# Supplementary Note: Substitutions at the Interface Between a Nanobody and a DUF1488 Domain

## The covered surface

The surface covered by the binder combined one face of a target helix, a strand near the start of the chain, and a loop close to its end. Much of it was greasy, but charged and polar side chains ran along the helix. The target was a DUF1488 domain-containing protein from Betaproteobacteria, and the binder was a nanobody, a single antibody domain that makes most of its contacts through three loops, CDR1 to CDR3. All structures and binding effects described here were computed with a model, not measured, so whether any of these designs really binds is unknown.

Target sequence: MKIEFIGPATIAEDGGINYPAKIDGRDLICHFSYEVLEDIDPEAFLGNSLEHFAKHQLALLSIAEQKILGGHAHSSKLQIFSNDLPSGWEHEER

Starting nanobody sequence: QVQLQESGGGLVQAGGSLRLSCAAAGRSISNYNVGWFRQAPGKEREFVGTMIAIFDAPYYADSVKGRFIISRDNAKNTVYLQMNSLKPEDTAVYYCAARLGPPIGSSLYAYWGQGTQVTVSS

Here is the predicted structure of the unmutated complex.
């Protein structure tokens, strides 16, 4: 399976982020909920979703990658929610 | 430059436990995503879980979540897969694989182990 994260990030209707990707050449939009943006670093989130996503982009794309590997990308859109953050992940700065 | 070797496979009764090891040589694996995959006869290779480098934390496929535990011992340059509450459906050849760090561009695993057989009997 070949996964390509294309971008760019754009603001979604819920205030989260849409991120274009491809899986074996098939188009996919990764949607990161507003809540997952908050929860990955809640003390640093000031409401600017694009800036906050850019700060945490590699971590957030790593979660999208694992969801794709786990078979959750059946349609043209993949949802990434707060419960997709790894178990035991805490509100610690990196 | 990274060589991976799985060990710890075998025959176990349903409900039992088994620990697989993925020992790495050549380079430290602390900056690599180390994933576990499995393949049963006549099936496509299935994702099991990953130790995600940037989080220093595991992520699991739904089919094994709550039963399997991935851990890393950097001093031994080894990733473990602890398999609990095993079912006949877990019977497969288990592979570990490594990819460098965060997903920048193409997300292909570059290094693969040779596999270890796990057989779960009723």
């Amino acid at each position: 399976m070949k996964i390509e994260f294309i971008g760019p990030a754009t603001i979604a209707e819920d205030g989260g982020i849409n991120y274009p990707a491809k899986i074996d050449g098939r188009d996919l939009i990764c949607h990161f909920s507003y809540e997952v943006l908050e929860d990955i670093d809640p003390e640093a989130f000031l409401g600017n979703s694009l800036e906050h996503f850019a700060k945490h982009q590699l971590a957030l794309l790593s979660i999208a990658e694992q969801k794709i590997l786990g078979g959750h990308a059946h349609s043209s859109k993949l949802q990434i929610f707060s419960n997709d953050l790894p178990s035991g992940w805490e509100h610690e700065e990196r | 430059q990274v060589q991976l070797q799985e060990s710890g496979g075998g025959l176990v009764q349903a409900g039992g436990s088994l620990r697989l090891s993925c020992a790495a040589a050549g380079r430290s694996i602390s900056n690599y995503n180390v994933g576990w995959f499995r393949q049963a006869p006549g099936k496509e290779r299935e994702f099991v879980g990953t130790m995600i480098a940037i989080f220093d934390a595991p992520y699991y496929a739904d089919s094994v979540k709550g039963r399997f535990i991935i851990s890393r011992d950097n001093a031994k340059n080894t990733v473990y897969l602890q398999m609990n509450s095993l079912k006949p459906e877990d019977t497969a050849v288990y592979y570990c694989a490594a990819r460098l760090g965060p997903p920048i561009g193409s997300s292909l695993y570059a290094y693969w182990g040779q596999g270890t057989q796990v057989t779960v009997s009723s």

Residues were numbered sequentially along each chain, not by an antibody scheme. In the starting complex, binder F55 in CDR2 lay over a hydrophobic patch formed by target I40, A59, I63, L85, P86 and W89. Its CDR2 neighbors I52 and I54 rested on target Q66 and on L58 and A59, respectively. In CDR3, binder R99 formed a salt bridge with target E65, while P102, P103, S107 and L108 lay along the helix and the first strand. Framework residue F47 covered target L69 and G70.

Each step below was made on the reference, meaning the best design so far, and was compared with it.

## The middle of CDR2 and the tip of CDR3

Step 1 was I52T, in CDR2. Predicted binding was much weaker, and the reference was kept. I52 had rested its hydrophobic side chain on target Q66, next to the T50 contact with the same residue. With T52, the complex could no longer be placed reliably, so no replacement contact could be read. Threonine is smaller and more polar than isoleucine, and the loss of greasy surface may have contributed.

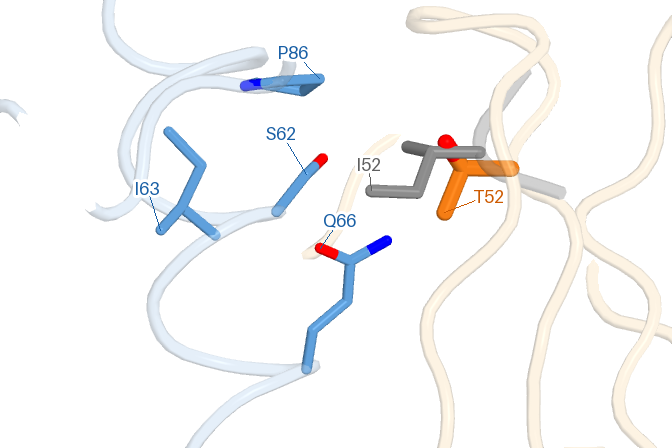
Close-up of I52T, with the old side chain in gray, the new one in orange, and target residues S62, I63, Q66 and P86 in blue. Here and below, any dashes link polar atoms that lie close in one sampled model; the discussion ignores those that don't recur across predictions.

Step 2 was I104V, in CDR3. Predicted binding was about the same, and I104 stayed in the reference. The isoleucine had only grazed target L58. The valine made slight contact with more residues, namely F5, Y19, Q57, L58 and L61, and the neighboring G105 gained a backbone-to-backbone hydrogen bond with target F5. Both side chains are hydrophobic and similar in size, which may be why the exchange mattered little. The extra hydrogen bond brought no predicted gain.

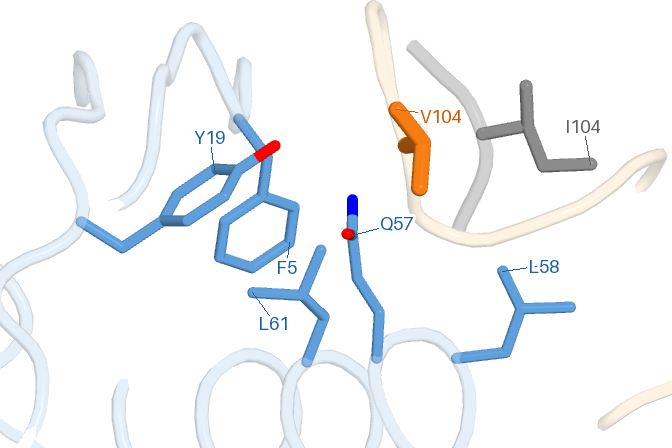
Close-up of I104V near target residues F5, Y19, Q57, L58 and L61.

## CDR1 beside the helix, and the aromatic residue of CDR2

Step 3 joined N33L in CDR1 with L108Q near the end of CDR3. The pair left predicted binding much weaker, and neither substitution was carried forward. N33 had made only marginal contact with target E65 and Q66, whereas L108 had rested on target K2. The changed complex had no dependable arrangement. One substitution removed a polar group and the other introduced one, but the step could not show which was responsible.

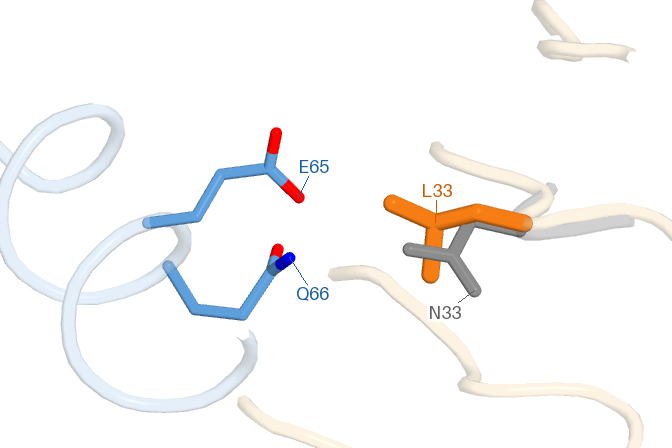
Close-up of N33L, laid onto the earlier design's pose, near target residues E65 and Q66.

Step 4 paired F55L, in CDR2, with I104V, already seen alone in step 2. Predicted binding was weaker, and the reference did not change. L55 still touched target A59, I63 and W89, but the contacts of F55 with I40, L85 and P86 were gone, as was its backbone hydrogen bond to R94, the target's last residue. Binder I54 also lost A59. New contacts appeared elsewhere: Y59 reached target I63 and D84, and framework residue K65 formed a hydrogen bond to the backbone of N83. These did not make up the difference. Since I104V alone had been neutral, F55L was the likelier source of the loss, perhaps because leucine lacks the broad aromatic ring of phenylalanine.

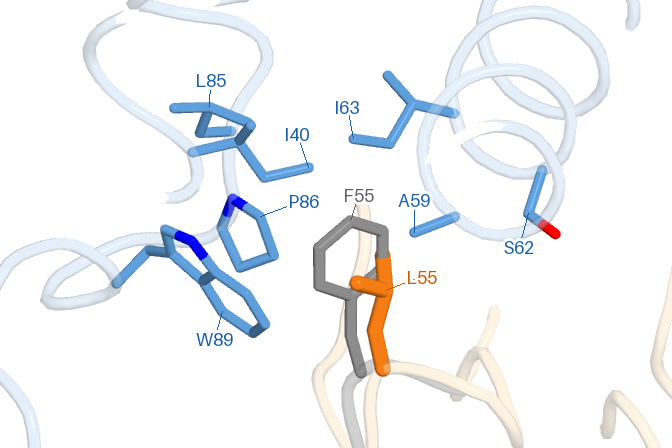
Close-up of F55L near target residues I40, A59, S62, I63, L85, P86 and W89.

Step 5 tested F55H by itself. Predicted binding was much weaker, and F55 was retained. The phenylalanine had covered the patch from target I40 to W89, and with histidine the complex lost any trustworthy placement. Histidine is also aromatic, but it is smaller and considerably more polar, a plausible mismatch for so hydrophobic a patch.

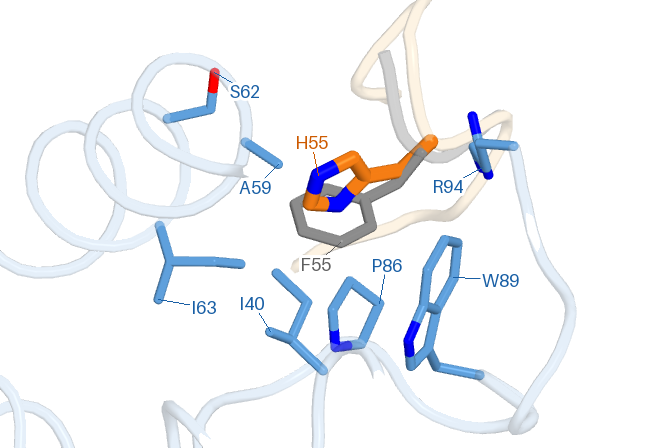
Close-up of F55H, laid onto the earlier design's pose, near target residues I40, A59, S62, I63, P86, W89 and R94.

Step 6 returned to CDR1 with N33G. Again predicted binding was much weaker, and N33 remained. Glycine removed the whole side chain at a position that had only brushed target E65 and Q66, and no reliable complex resulted. Such slight contacts do not account for so large a loss. The position may matter for the binder's own loop as much as for the target, but the contacts cannot settle this.

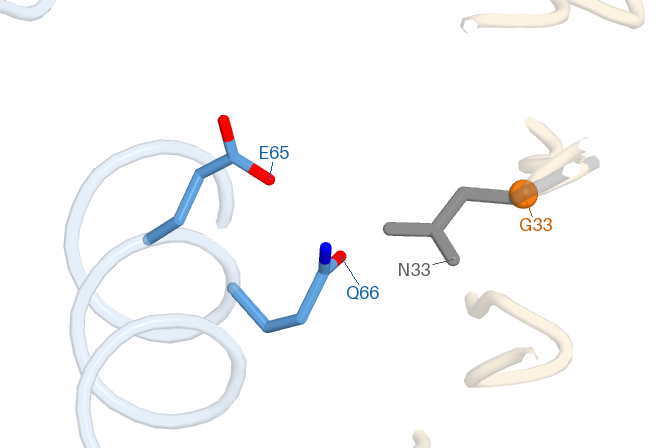
Close-up of N33G near target residues E65 and Q66.

## The start of CDR3 at E65, and CDR2 above the helix

Step 7 was R99L, at the start of CDR3. It made predicted binding much weaker, so the arginine was kept. R99 had paired its positive charge with the negative charge of target E65. Leucine is hydrophobic and can form neither a salt bridge nor a side-chain hydrogen bond, which may explain why the complex lost its defined arrangement.

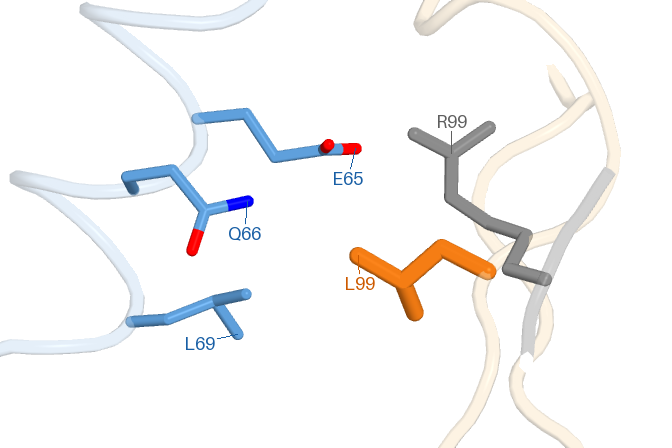
Close-up of R99L near target residues E65, Q66 and L69.

Step 8 put asparagine at the same position, as R99N. Predicted binding was much weaker here too, and the reference still carried R99. Asparagine can form hydrogen bonds, but it is uncharged and much shorter than arginine. No dependable contact with target E65 could be assigned. Polarity alone was apparently not enough at this position.

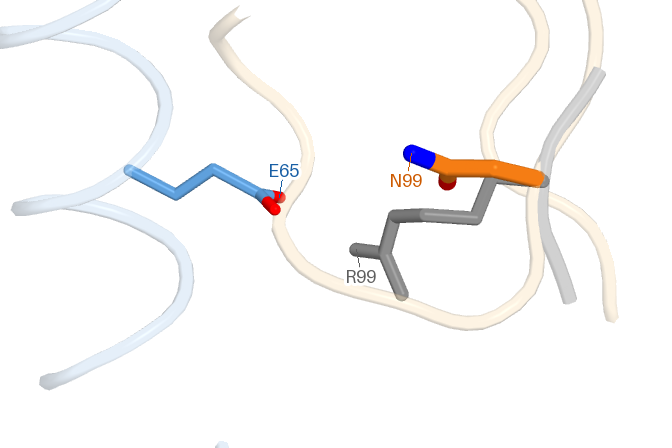
Close-up of R99N, laid onto the earlier design's pose, near target residue E65.

Step 9 was I54P, in CDR2. Predicted binding became much weaker, and I54 was kept. The isoleucine had lain against target L58 and A59, with a backbone hydrogen bond to R94. Proline is also hydrophobic, so loss of greasiness is an unlikely cause. Its rigid ring, which limits the shapes a backbone can take, is a more plausible one. The resulting complex could not be placed with any certainty.

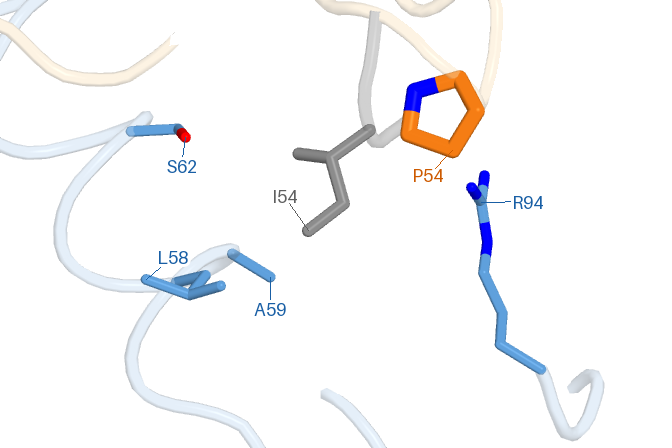
Close-up of I54P, laid onto the earlier design's pose, near target residues L58, A59, S62 and R94.

## CDR3 along the helix and first strand

Step 10 was S106M, in CDR3. Predicted binding was about the same, and S106 stayed. The serine had made only fleeting contact with target K2 and I3. The longer methionine settled against K2, and G105 again gained the backbone-to-backbone hydrogen bond with target F5 seen in step 2. Neither addition was matched by a predicted gain, which suggests that extra contact at this edge counted for little.

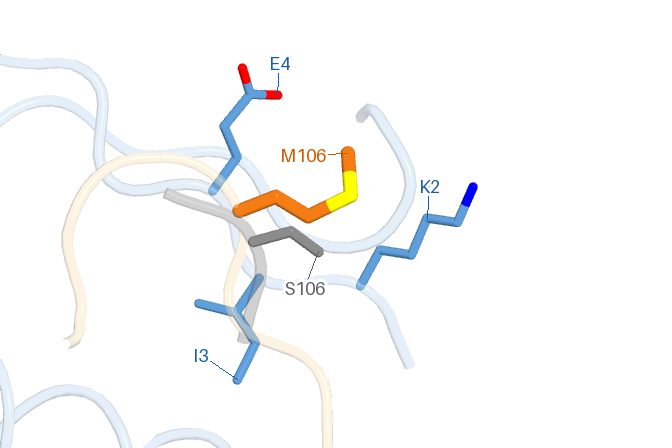
Close-up of S106M near target residues K2, I3 and E4.

Step 11 combined R99W and P103F, both in CDR3. Predicted binding was much stronger, and the two substitutions together became the new reference. At position 99, the salt bridge with target E65 gave way to a hydrogen bond with the same residue, and the tryptophan also rested on L69. At position 103, the proline's contacts with target F5, L61 and S62 were replaced by a backbone hydrogen bond from F103 to E65. Tryptophan offers both a large aromatic surface and a polar group, a combination that leucine and asparagine each lack, and this may suit the ground between E65 and L69. Because the substitutions came together, the gain cannot be assigned to either one.

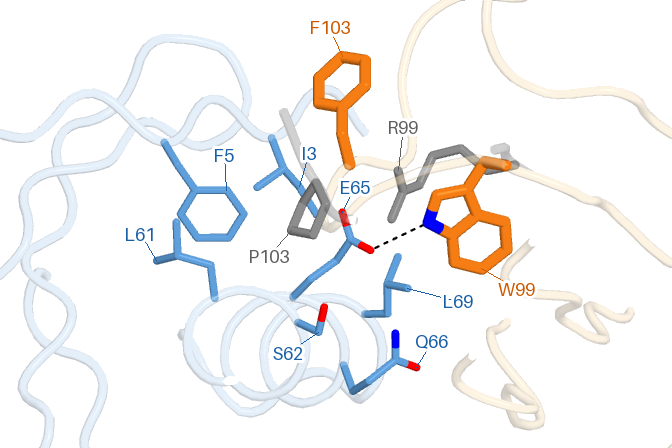
Close-up of P103F and R99W near target residues I3, F5, L61, S62, E65, Q66 and L69.

Step 12 was I54V, made on the reference that now held W99 and F103. Predicted binding was about the same, and the isoleucine was retained. In this reference I54 touched target L58 and A59 but no longer had the backbone hydrogen bond to R94. V54 kept the contact with A59 and gave up the one with L58. Valine is only slightly smaller and just as greasy, which probably made the exchange easy to absorb.

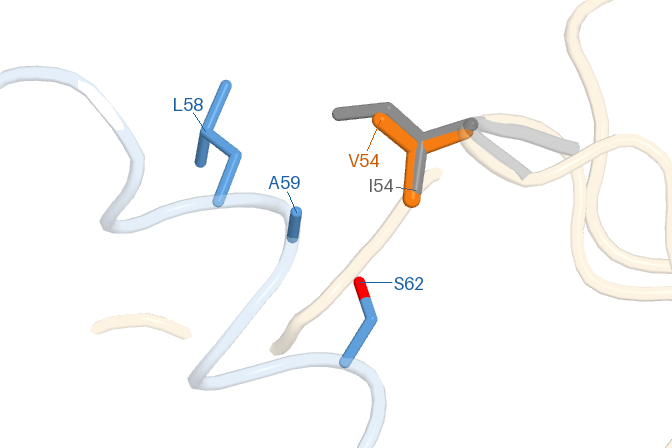
Close-up of I54V near target residues L58, A59 and S62.

Step 13 was G101S, in CDR3. It left predicted binding about the same, and G101 remained in the reference. The glycine had barely met target E65, and the serine held no lasting contact with the target at all. With so little at stake in either form, a small polar side chain seemed to be tolerated here.

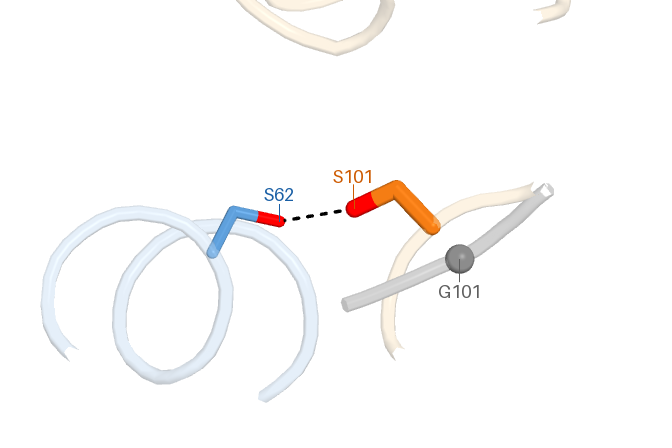
Close-up of G101S near target residue S62.

Step 14 was F103D, at a position already changed in step 11. Predicted binding was stronger, and D103 joined W99 in the reference. F103 had met the target only through its backbone hydrogen bond to E65, while its aromatic side chain had no listed packing partner. D103 lost that hydrogen bond and merely skimmed target F5. A large greasy side chain with nothing to cover may be a poor use of the position, but the contacts do not explain why aspartate was predicted to do better.

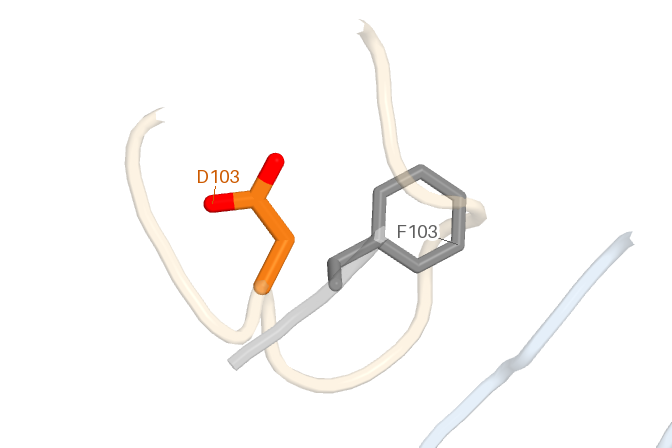
Close-up of F103D, with the old binder laid onto the new pose and no target residue close enough to be drawn.

## CDR2 and the ends of the contact surface

Step 15 joined F55V in CDR2 with S106N in CDR3. Predicted binding was much weaker, and both original residues were kept. V55 held on to target A59 and W89 but lost I40, I63, L85 and P86. N106 made slight contact with I3 and F5, much as S106 had done, though without E4. The shrunken contact at position 55 is the more visible change and fits valine's smaller, non-aromatic side chain. Still, S106N was not tested alone, so its share is unknown.

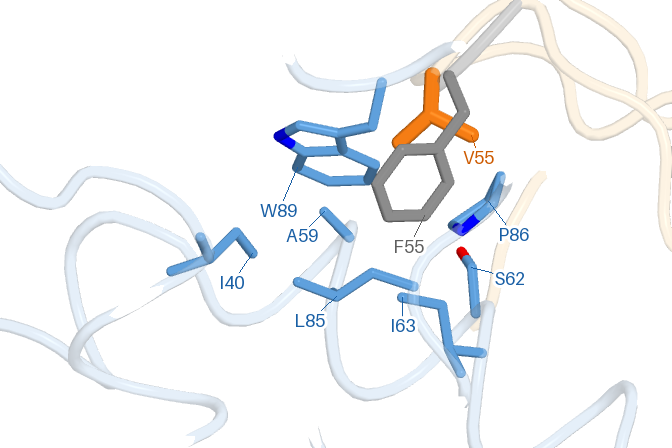
Close-up of F55V near target residues I40, A59, S62, I63, L85, P86 and W89.

Step 16 was L108I, near the end of CDR3. Predicted binding was about the same, and L108 stayed. In this reference the leucine had only lightly touched target I3 and E65, and the isoleucine lay more firmly against both. The two side chains are equal in size and similarly hydrophobic, in keeping with the flat result. Once more, fuller contact did not bring a predicted gain.

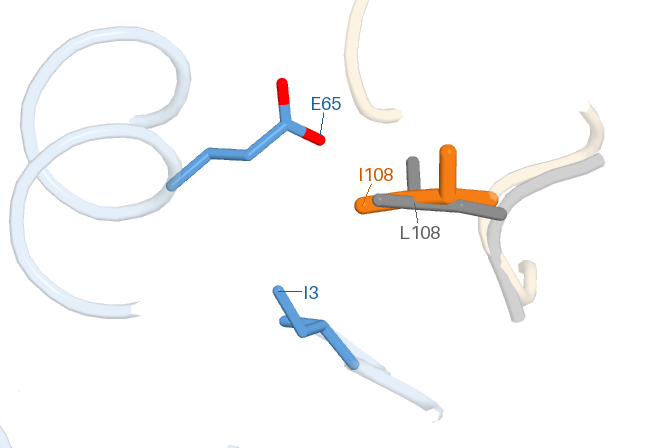
Close-up of L108I near target residues I3 and E65.

Step 17 exchanged two CDR2 aromatics, F55Y and Y59F. Predicted binding was about the same, and the reference kept F55 and Y59. Y55 remained on target A59, I63, P86 and W89 and added a side-chain hydrogen bond to the backbone of A59, while losing I40 and L85. F59 stayed on Q66 and also reached K67. Both positions kept a large aromatic ring, which may be why the pair was tolerated, although opposing effects could have canceled out.

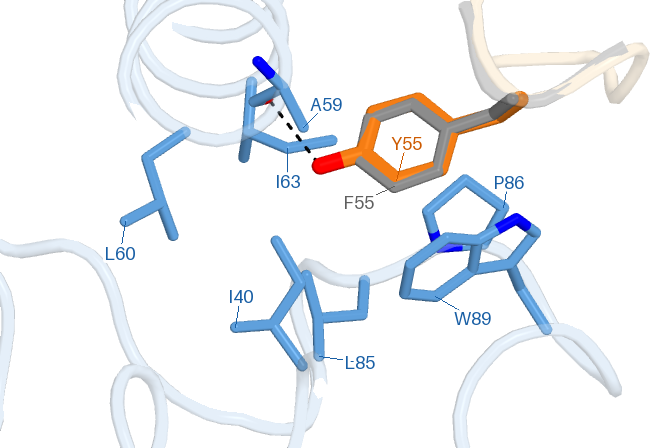
Close-up of F55Y near target residues I40, A59, L60, I63, L85, P86 and W89.

Step 18 combined N33Q in CDR1 with G105R in CDR3. Predicted binding was much weaker, and neither substitution was accepted. N33 had only a faint contact with target E65, while G105 shared a backbone-to-backbone hydrogen bond with F5. The changed complex had no dependable placement. Arginine is far bulkier than glycine and could have disturbed the loop beside the strand, but the pair does not separate its effect from that of N33Q.

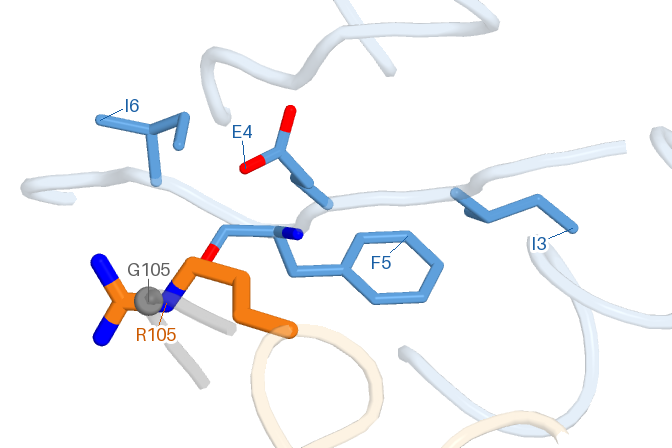
Close-up of G105R, laid onto the earlier design's pose, near target residues I3, E4, F5 and I6.

## The resulting complex

The best design was the reference from step 14, which differed from the start by R99W and P103D. Its predicted binding was much stronger than that of the starting nanobody.

Final nanobody sequence: QVQLQESGGGLVQAGGSLRLSCAAAGRSISNYNVGWFRQAPGKEREFVGTMIAIFDAPYYADSVKGRFIISRDNAKNTVYLQMNSLKPEDTAVYYCAAWLGPDIGSSLYAYWGQGTQVTVSS

In its computed complex, W99 formed a hydrogen bond with target E65 and lay against E65 and L69. P102 now covered F5, L61 and S62, the residues P103 had touched at the start, and G105 held its backbone hydrogen bond with F5. F55 still spanned the patch from I40 to W89, with I52, I54, T50 and Y59 beside it along the helix.

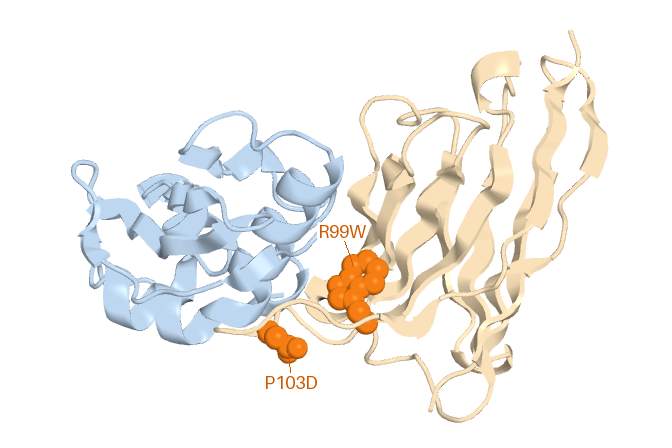
The whole final complex, with the target in pale blue, the binder in pale orange, and the side chains that differ from the start shown as orange spheres.

## What this target wants from a binder

The predictions favor a large, mainly hydrophobic aromatic side chain at binder position 55, over target I40, A59, I63, L85, P86 and W89. Phenylalanine served there, and tyrosine was tolerated when paired with Y59F. Histidine alone was strongly disfavored, and leucine and valine appeared in weaker pairs.

Facing target E65 and L69, the predictions favor a side chain at position 99 that can both meet the glutamate and cover the neighboring leucine. Tryptophan did both in the best design, though its separate contribution was never isolated. In the starting design, replacing R99 with leucine or asparagine was costly.

Above the helix, position 54 favors a flexible, branched hydrophobic residue: valine could stand in for isoleucine, but proline could not. At position 52, isoleucine was favored over threonine. N33 is best left alone, since glycine was costly and the pairs containing leucine or glutamine also fared badly, even though its contacts were slight.

At position 103, aspartate was favored over phenylalanine once W99 was present, for reasons the contacts leave open. Positions 101, 104, 106 and 108 accepted certain modest changes, but polar substitutions at 106 and 108 appeared only in losing pairs, so they remain uncertain. It also seems prudent to keep G105 small beside the first strand, although G105R was not tested alone.

Finally, more contacts did not reliably mean stronger predicted binding. Added contacts at positions 104, 106 and 108 left it about the same, so the predictions favor protecting the aromatic patch and the E65 contact before filling in the edges.